The target was a STAS domain-containing protein from Flavobacteriaceae.

Target sequence: MALQISECRGVFSVHGSLHSGNAAILRQHLSAYFVPQKPIILNLGRVKSIDRQASLVLSQLHAFALRKNILLSIIGKENQEILPVMQASKTSYILSNDHF

Starting nanobody, numbered sequentially along the chain: AVQLQASGGGFVQPGGSLRLSCAASGFTLSRSVVGWFRQAPGKEREFVSAIGPDGGFTYYADSVKGRFTISRDNSKNTVYLQMNSLRAEDTATYYCAALRPIGSTGGTRIYQFYWGQGTQVTVSS

Folding the sequences together gives this model.
Amino acid sequence: MALQISECRGVFSVHGSLHSGNAAILRQHLSAYFVPQKPIILNLGRVKSIDRQASLVLSQLHAFALRKNILLSIIGKENQEILPVMQASKTSYILSNDHF
Amino acid sequence: AVQLQASGGGFVQPGGSLRLSCAASGFTLSRSVVGWFRQAPGKEREFVSAIGPDGGFTYYADSVKGRFTISRDNSKNTVYLQMNSLRAEDTATYYCAALRPIGSTGGTRIYQFYWGQGTQVTVSS
């Protein structure tokens, strides 16, 4: 399933399935938009599935953003297609409780 | 038509070098994130390296850092992977992929992921 990203005013919405191959590309894409003090939102609410390796890539992105003092919020905690996998891989902590 | 073509694979002995090419037709790679991936028989496809748009960031998997170099030549619409100090465990089919912009509407930009065809790299005595 092809990965698609829509972006508007710093909100990146991901559609399709995330796996290790395309998650690494997503990481690189978002990193190009990292500017200190500028909010970036990664919306996983419409992701159809995630595998374990992709969830680890997202946790690496989250850690990178923290190290660089980037205002990155990852949302999608209500998405039941991803939450169980992220809980099992111990990466669900990166999902924000905030609503947008 | 939009196409990504990986090439430059072959047979090489351990310690040797190869340069892979990823050429695009139908779109411009300079505005795309481009990545190299590999898949060995019986294993999942794994990330190797990526390069951001126009002098963007370069990243490498730990297993290849210091041995592989990703670069781009925008005049040829091509991304390269220079592979040095090759080892048997580097044997795999190598793929390139790009996250390509495909449109914009109402201030929303849309990007789509494309895989290229693979090229075989075999490192053996």

Every structure and binding effect described here was predicted by computation, not measured.

## Design 1: Y59H+F113Q

The Y59H+F113Q mutant was predicted to bind much like the starting nanobody, which remained the current lead. In CDR3, Q113 kept the backbone hydrogen bond with target L3 but lost the ring's packing against N22 and I25. Closer contact between H59 and target Q28, plus new hydrogen bonds from binder Q112, may have compensated.

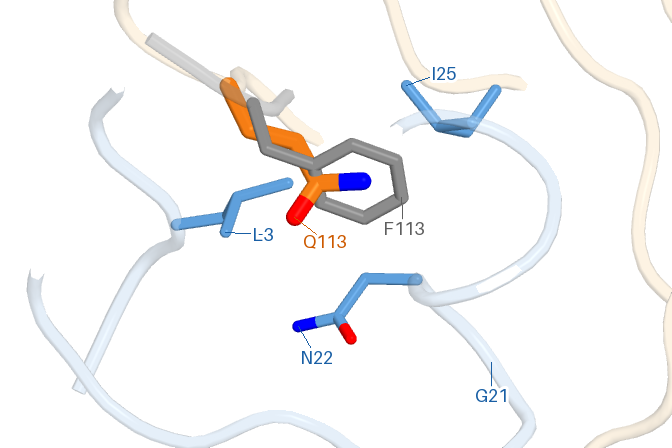
F113Q beside target L3, G21, N22 and I25, with the old side chain gray, the new one orange and target residues blue. Only one of the repeated predictions is pictured each time, with dashes for its possible hydrogen bonds; the text goes by what most predictions agree on, which may be fewer bonds.

## Design 2: G107Y

In this binder, G107Y left predicted binding essentially unaltered. The CDR3 glycine had grazed target E7 and C8, whereas tyrosine rested against R9 to no evident benefit.

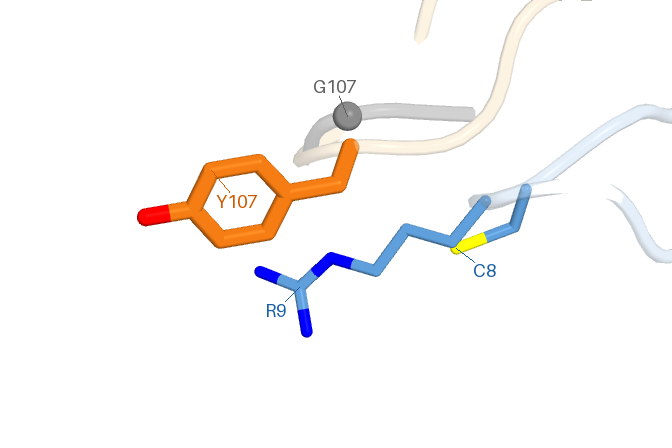
G107Y beside target C8 and R9.

## Design 3: G107A+T108V

With G107A+T108V, modelled binding held steady. A107 stayed at the fringe of the interface, and V108 turned a glancing contact with target C8 into packing. Slightly more hydrophobic surface here seemed to add little.

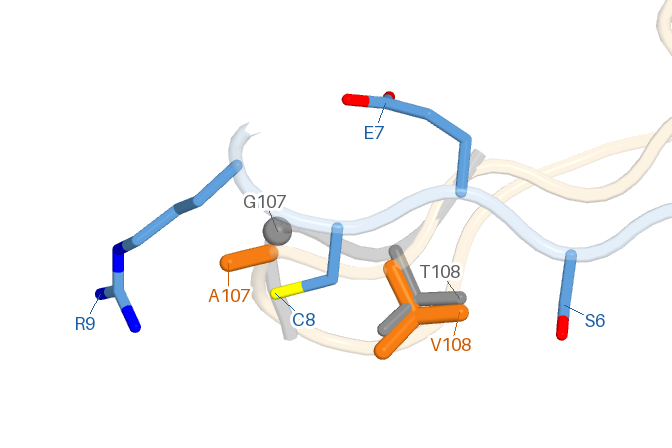
G107A+T108V beside target S6, E7, C8 and R9.

## Design 4: V33N+F113Y

Engineered into the current lead, V33N+F113Y greatly loosened predicted binding, and no reliable pose emerged. V33 in CDR1 had lain against target I25, Q28 and H29, and F113 against L3, N22 and I25. Added polarity around I25 may have been costly, but the replacements were not separated.

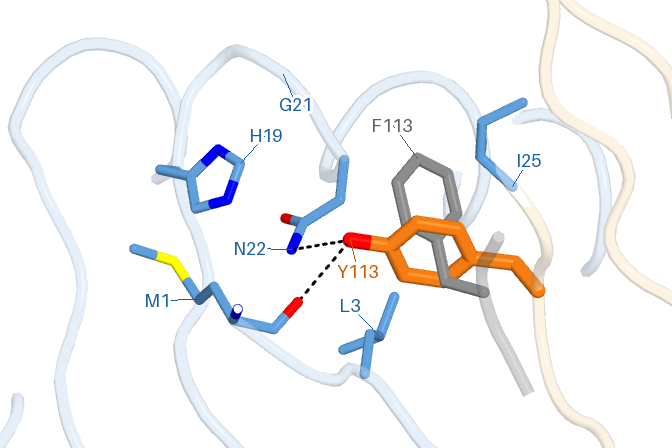
F113Y with target residues including L3, N22 and I25.

## Design 5: D54R+Y111F

The D54R+Y111F mutant was expected to bind more tightly and became the current lead. F111 retained the backbone hydrogen bond with target I5 and packing on H29, while giving up tyrosine's hydrogen bond to Y33 and packing on I5. Position 54 in CDR2 made no stable contact before or after, so the contacts did not explain the gain.

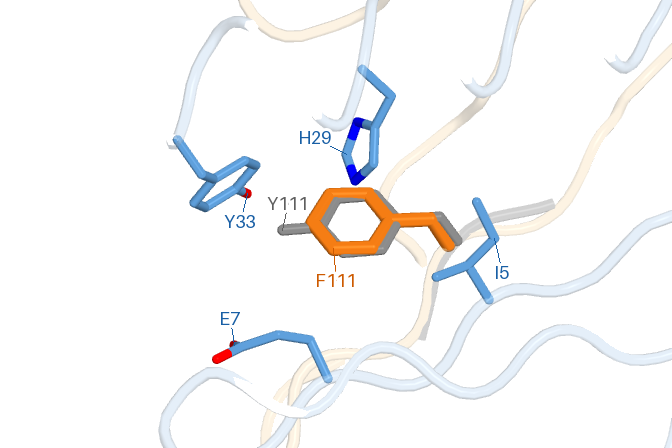
Y111F beside target I5, E7, H29 and Y33.

## Design 6: V33I+L99G

In this binder, V33I+L99G sharply reduced computed binding and left the pose uncertain. Binder V33 and L99 had both covered target I25 and H29, with L99 also reaching I5. Glycine probably hollowed out this hydrophobic cluster, though isoleucine could have contributed to the loss.

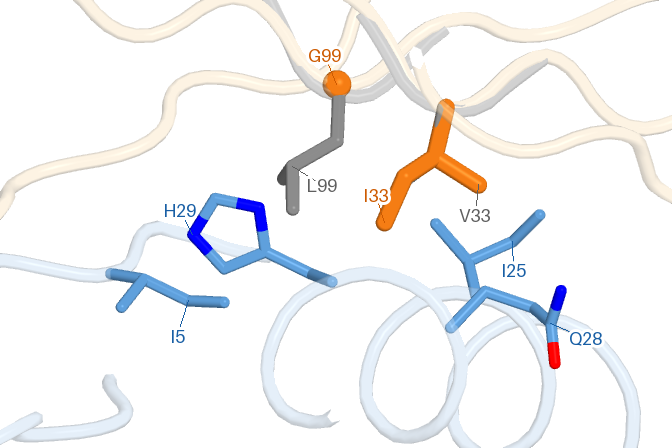
V33I+L99G laid onto the earlier pose, beside target I5, I25, Q28 and H29.

## Design 7: V33I+R109S

With V33I+R109S, predicted binding weakened. I33 still met target I25 and H29 but ceded Q28 to binder F57. S109 preserved the backbone pairing with target E7 but could not form arginine's salt bridge. Either that lost charge pair or the extra bulk at 33 could have been responsible.

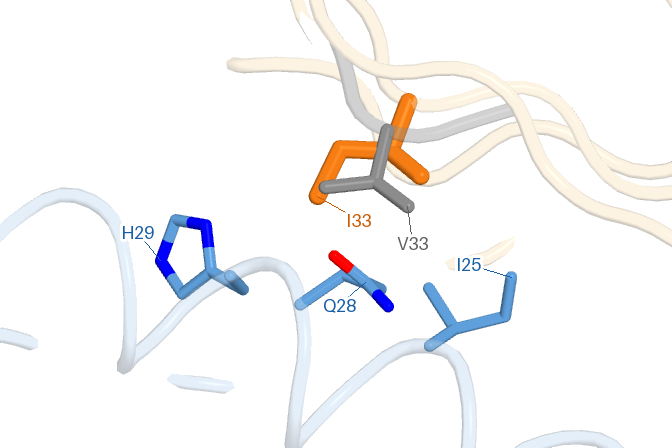
V33I beside target I25, Q28 and H29.

## Design 8: G35E+P53G

Introduced into the current lead, G35E+P53G severely loosened modelled binding, with no dependable pose. G35 had lain just within reach of target I25, and P53 had rested on A32. Glutamate may have forced a charge into a tight, nonpolar space, while losing proline may have made CDR2 too flexible.

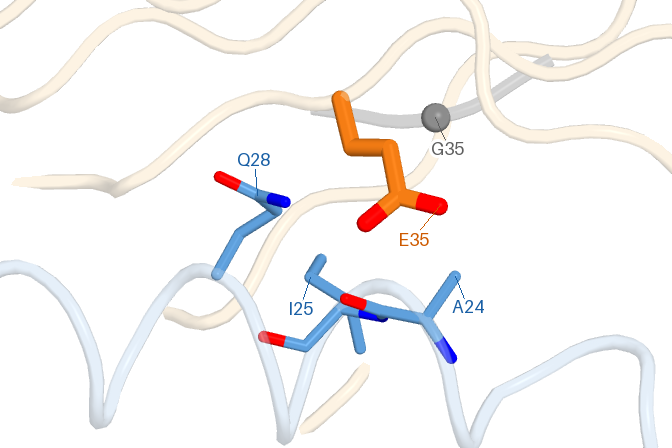
G35E beside target A24, I25 and Q28.

## Design 9: V33A+A50L

The V33A+A50L mutant was predicted to bind about as well as the current lead and was not kept. A33 lost most of valine's contact with the target helix, while L50 in CDR2 gained packing against target A24, I25 and Q28. Growth at one position plausibly offset shrinkage at the other.

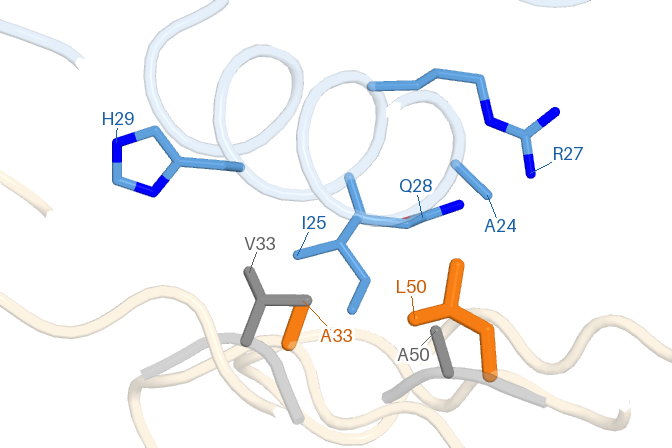
V33A+A50L beside target A24, I25, R27, Q28 and H29.

## Design 10: V33T

V33T alone boosted predicted binding, and this design became the current lead. Threonine, shaped much like valine, kept the packing against target I25, Q28 and H29 and added a hydrogen bond to H29, the likely source of the gain. Binder A50 also settled against target Q28, and R54 hydrogen-bonded to the A32 backbone.

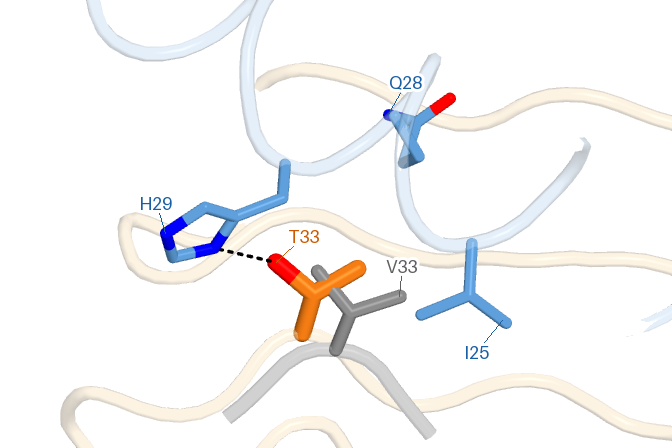
V33T beside target I25, Q28 and H29.

## Design 11: G52R

With G52R, computed binding weakened. Where glycine had only brushed target Q28, arginine lay against Q28 and A32 and bonded to the S31 backbone. However, binder R54 and F57 lost their hydrogen bonds to target A32 and Q28, suggesting that the long side chain disturbed its CDR2 neighbours.

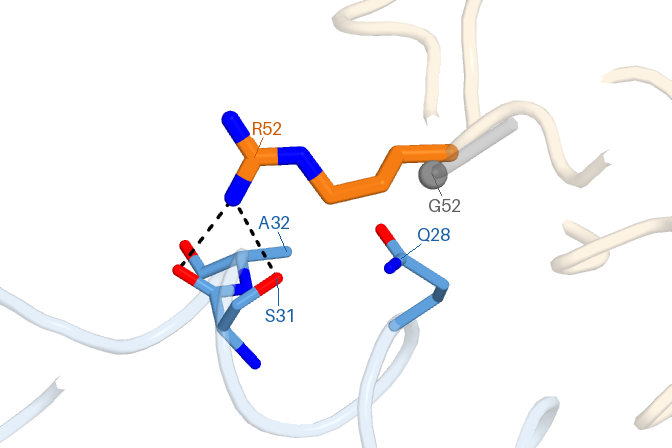
G52R beside target Q28, S31 and A32.

## Design 12: I102L

Placed in the current lead, I102L preserved predicted binding and was not carried forward. Both isomers only skimmed target Q4, consistent with a peripheral role for this CDR3 position.

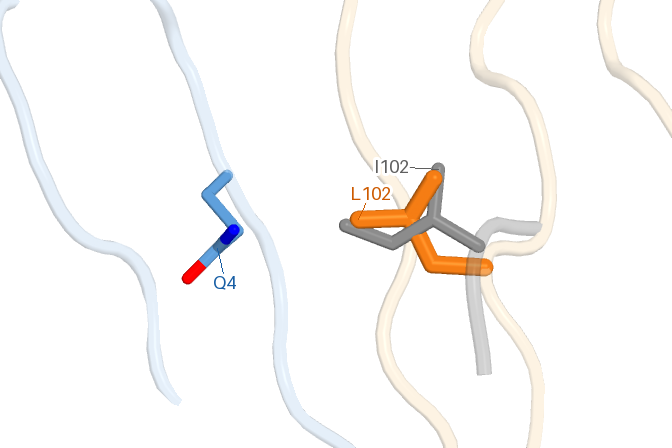
I102L beside target Q4.

## Design 13: I102V+I110Q

The I102V+I110Q mutant was expected to bind less tightly than the current lead. V102 lost its faint contact with target Q4, and Q110 traded packing on Q4 for packing and a hydrogen bond at S6. Uncovering Q4 may have cost more than the new bond returned.

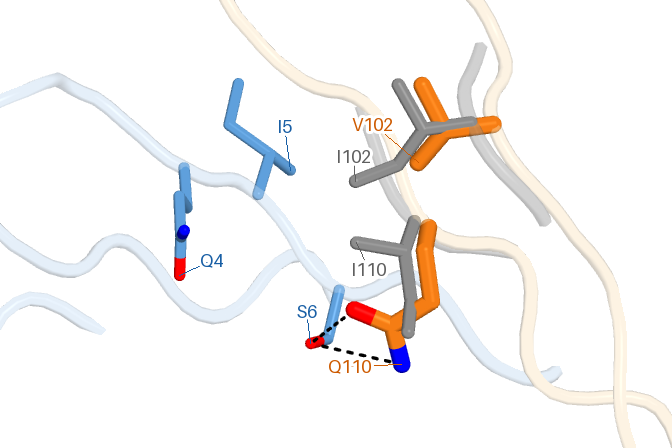
I102V+I110Q beside target Q4, I5 and S6.

## Design 14: L99F+F113N

In this binder, L99F+F113N greatly reduced modelled binding. F99 reached beyond target I5 and H29 to L3, I25 and L26, while N113 let go of N22 and I25. A similar loss at 113 had been tolerated in design 1, so crowding by F99 was plausible, although neither replacement was tried alone.

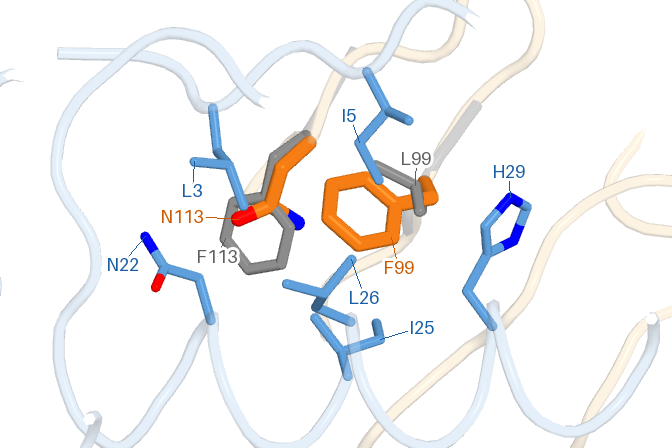
L99F+F113N beside target L3, I5, N22, I25, L26 and H29.

## Design 15: T108F

With T108F, predicted binding declined. Threonine had loosely bordered target S6, E7 and C8, whereas phenylalanine pressed against C8. Binder Y59 and I110 also gained packing, so the contacts offered no clear reason for the decline.

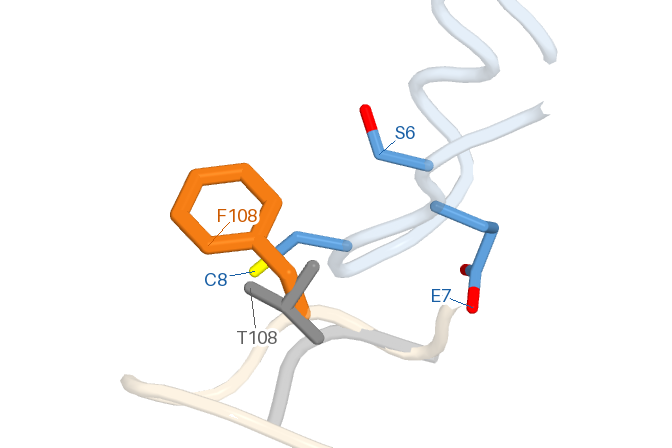
T108F beside target S6, E7 and C8.

## Design 16: G35Y+G52Q

Built into the current lead, G35Y+G52Q drastically loosened computed binding, and the nanobody could not be placed with confidence. The glycines had sat close to target I25 and Q28, respectively. Every enlargement tried at either position had accompanied a loss, suggesting little spare room against the helix.

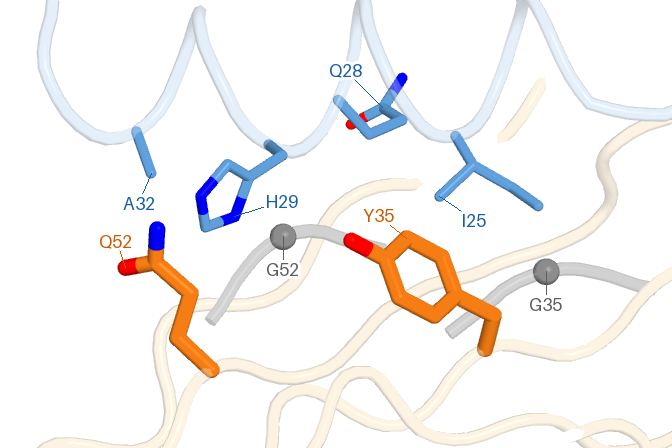
G35Y+G52Q beside target I25, Q28, H29 and A32.

## Design 17: F57R+Q112E

The F57R+Q112E mutant was predicted to bind more strongly and became the current lead. R57 kept the backbone hydrogen bond to target Q28 but lost the ring's packing on S31 and A32. E112 turned a marginal contact with target Q4 into packing and a hydrogen bond, as binder I110 left Q4 and Y59 met target R27. A carboxylate is a good acceptor for a glutamine amide, which may have helped, but neither replacement was isolated.

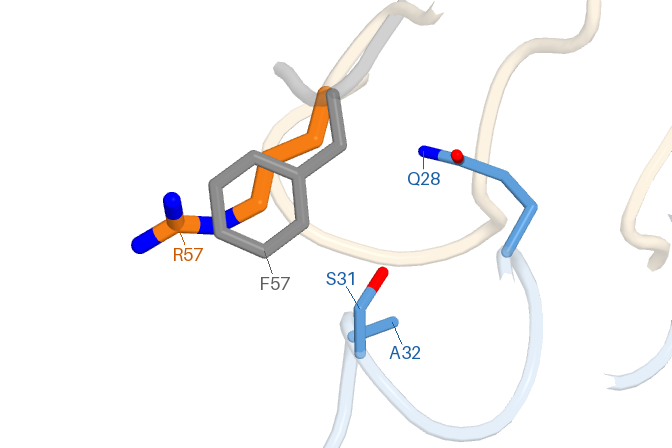
F57R beside target Q28, S31 and A32.

## Design 18: T108S

In this binder, T108S made no appreciable difference to expected binding and was not retained. Lacking threonine's methyl group, serine lost the packing against target S6, but binder I110 took it up and perhaps compensated.

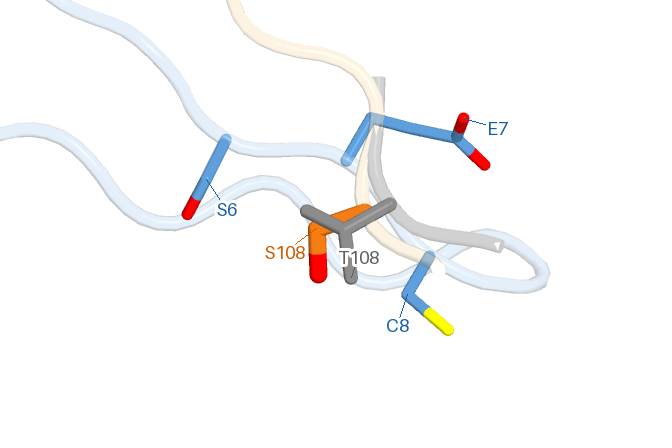
T108S beside target S6, E7 and C8.

## Design 19: P101L+T108S

With P101L+T108S, modelled binding weakened. S108 again lost packing on target S6, and neither residue at 101 made a lasting target contact. Since T108S alone had been neutral, the cost probably came with P101L, perhaps because proline helped hold CDR3 in shape.

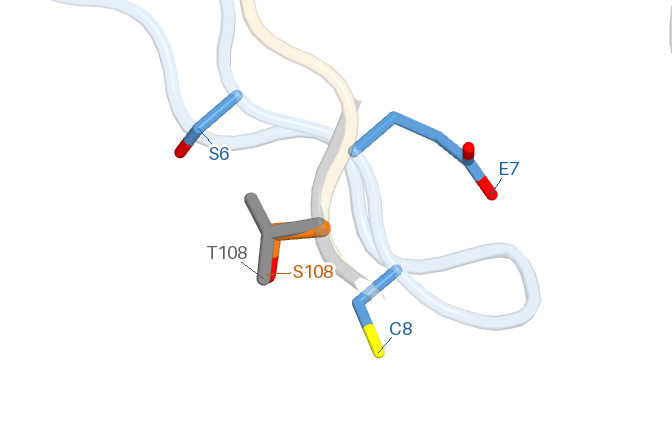
The T108S replacement with target S6, E7 and C8.

## The final design and the target's preferences

Design 17 was the best overall, carrying V33T+D54R+F57R+Y111F+Q112E. It was predicted to bind far better than the starting nanobody, with moderate confidence in its modelled interface.

Final sequence: AVQLQASGGGFVQPGGSLRLSCAASGFTLSRSTVGWFRQAPGKEREFVSAIGPRGGRTYYADSVKGRFTISRDNSKNTVYLQMNSLRAEDTATYYCAALRPIGSTGGTRIFEFYWGQGTQVTVSS

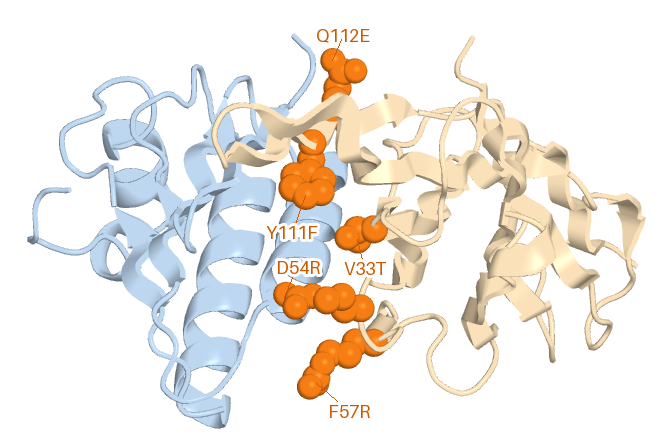
The final complex, with the target pale blue, the binder pale orange and side chains that differ from the start as orange spheres.

The predictions favored a CDR3 paired along the target's N-terminal strand and adjoining loop, with binder R109, F111 and F113 bonded backbone to backbone with target E7, I5 and L3. The preferred side chains were arginine at 109 for a salt bridge to E7, a hydrophobic residue at 110, and phenylalanines at 111 and 113 reaching the target helix. Glutamate at 112, facing target Q4, and arginines at 54 and 57 belonged to improved designs but, like F111, were tried only in pairs.

Around target I25, Q28 and H29, the predictions favored a close fit, with leucine at binder position 99 and threonine at 33 for both packing and a hydrogen bond to H29. V33T was the only gain traced to a single replacement. Framework F37 and F47, never varied, covered target G21, A24 and I25.

The predictions argued against enlarging binder G35 or G52, placing an aromatic ring at 108 or replacing P101, and, from paired replacements only, against resizing L99 or losing P53. Extra contacts alone were a poor guide, since added packing at 52, 107 and 108 never improved predicted binding.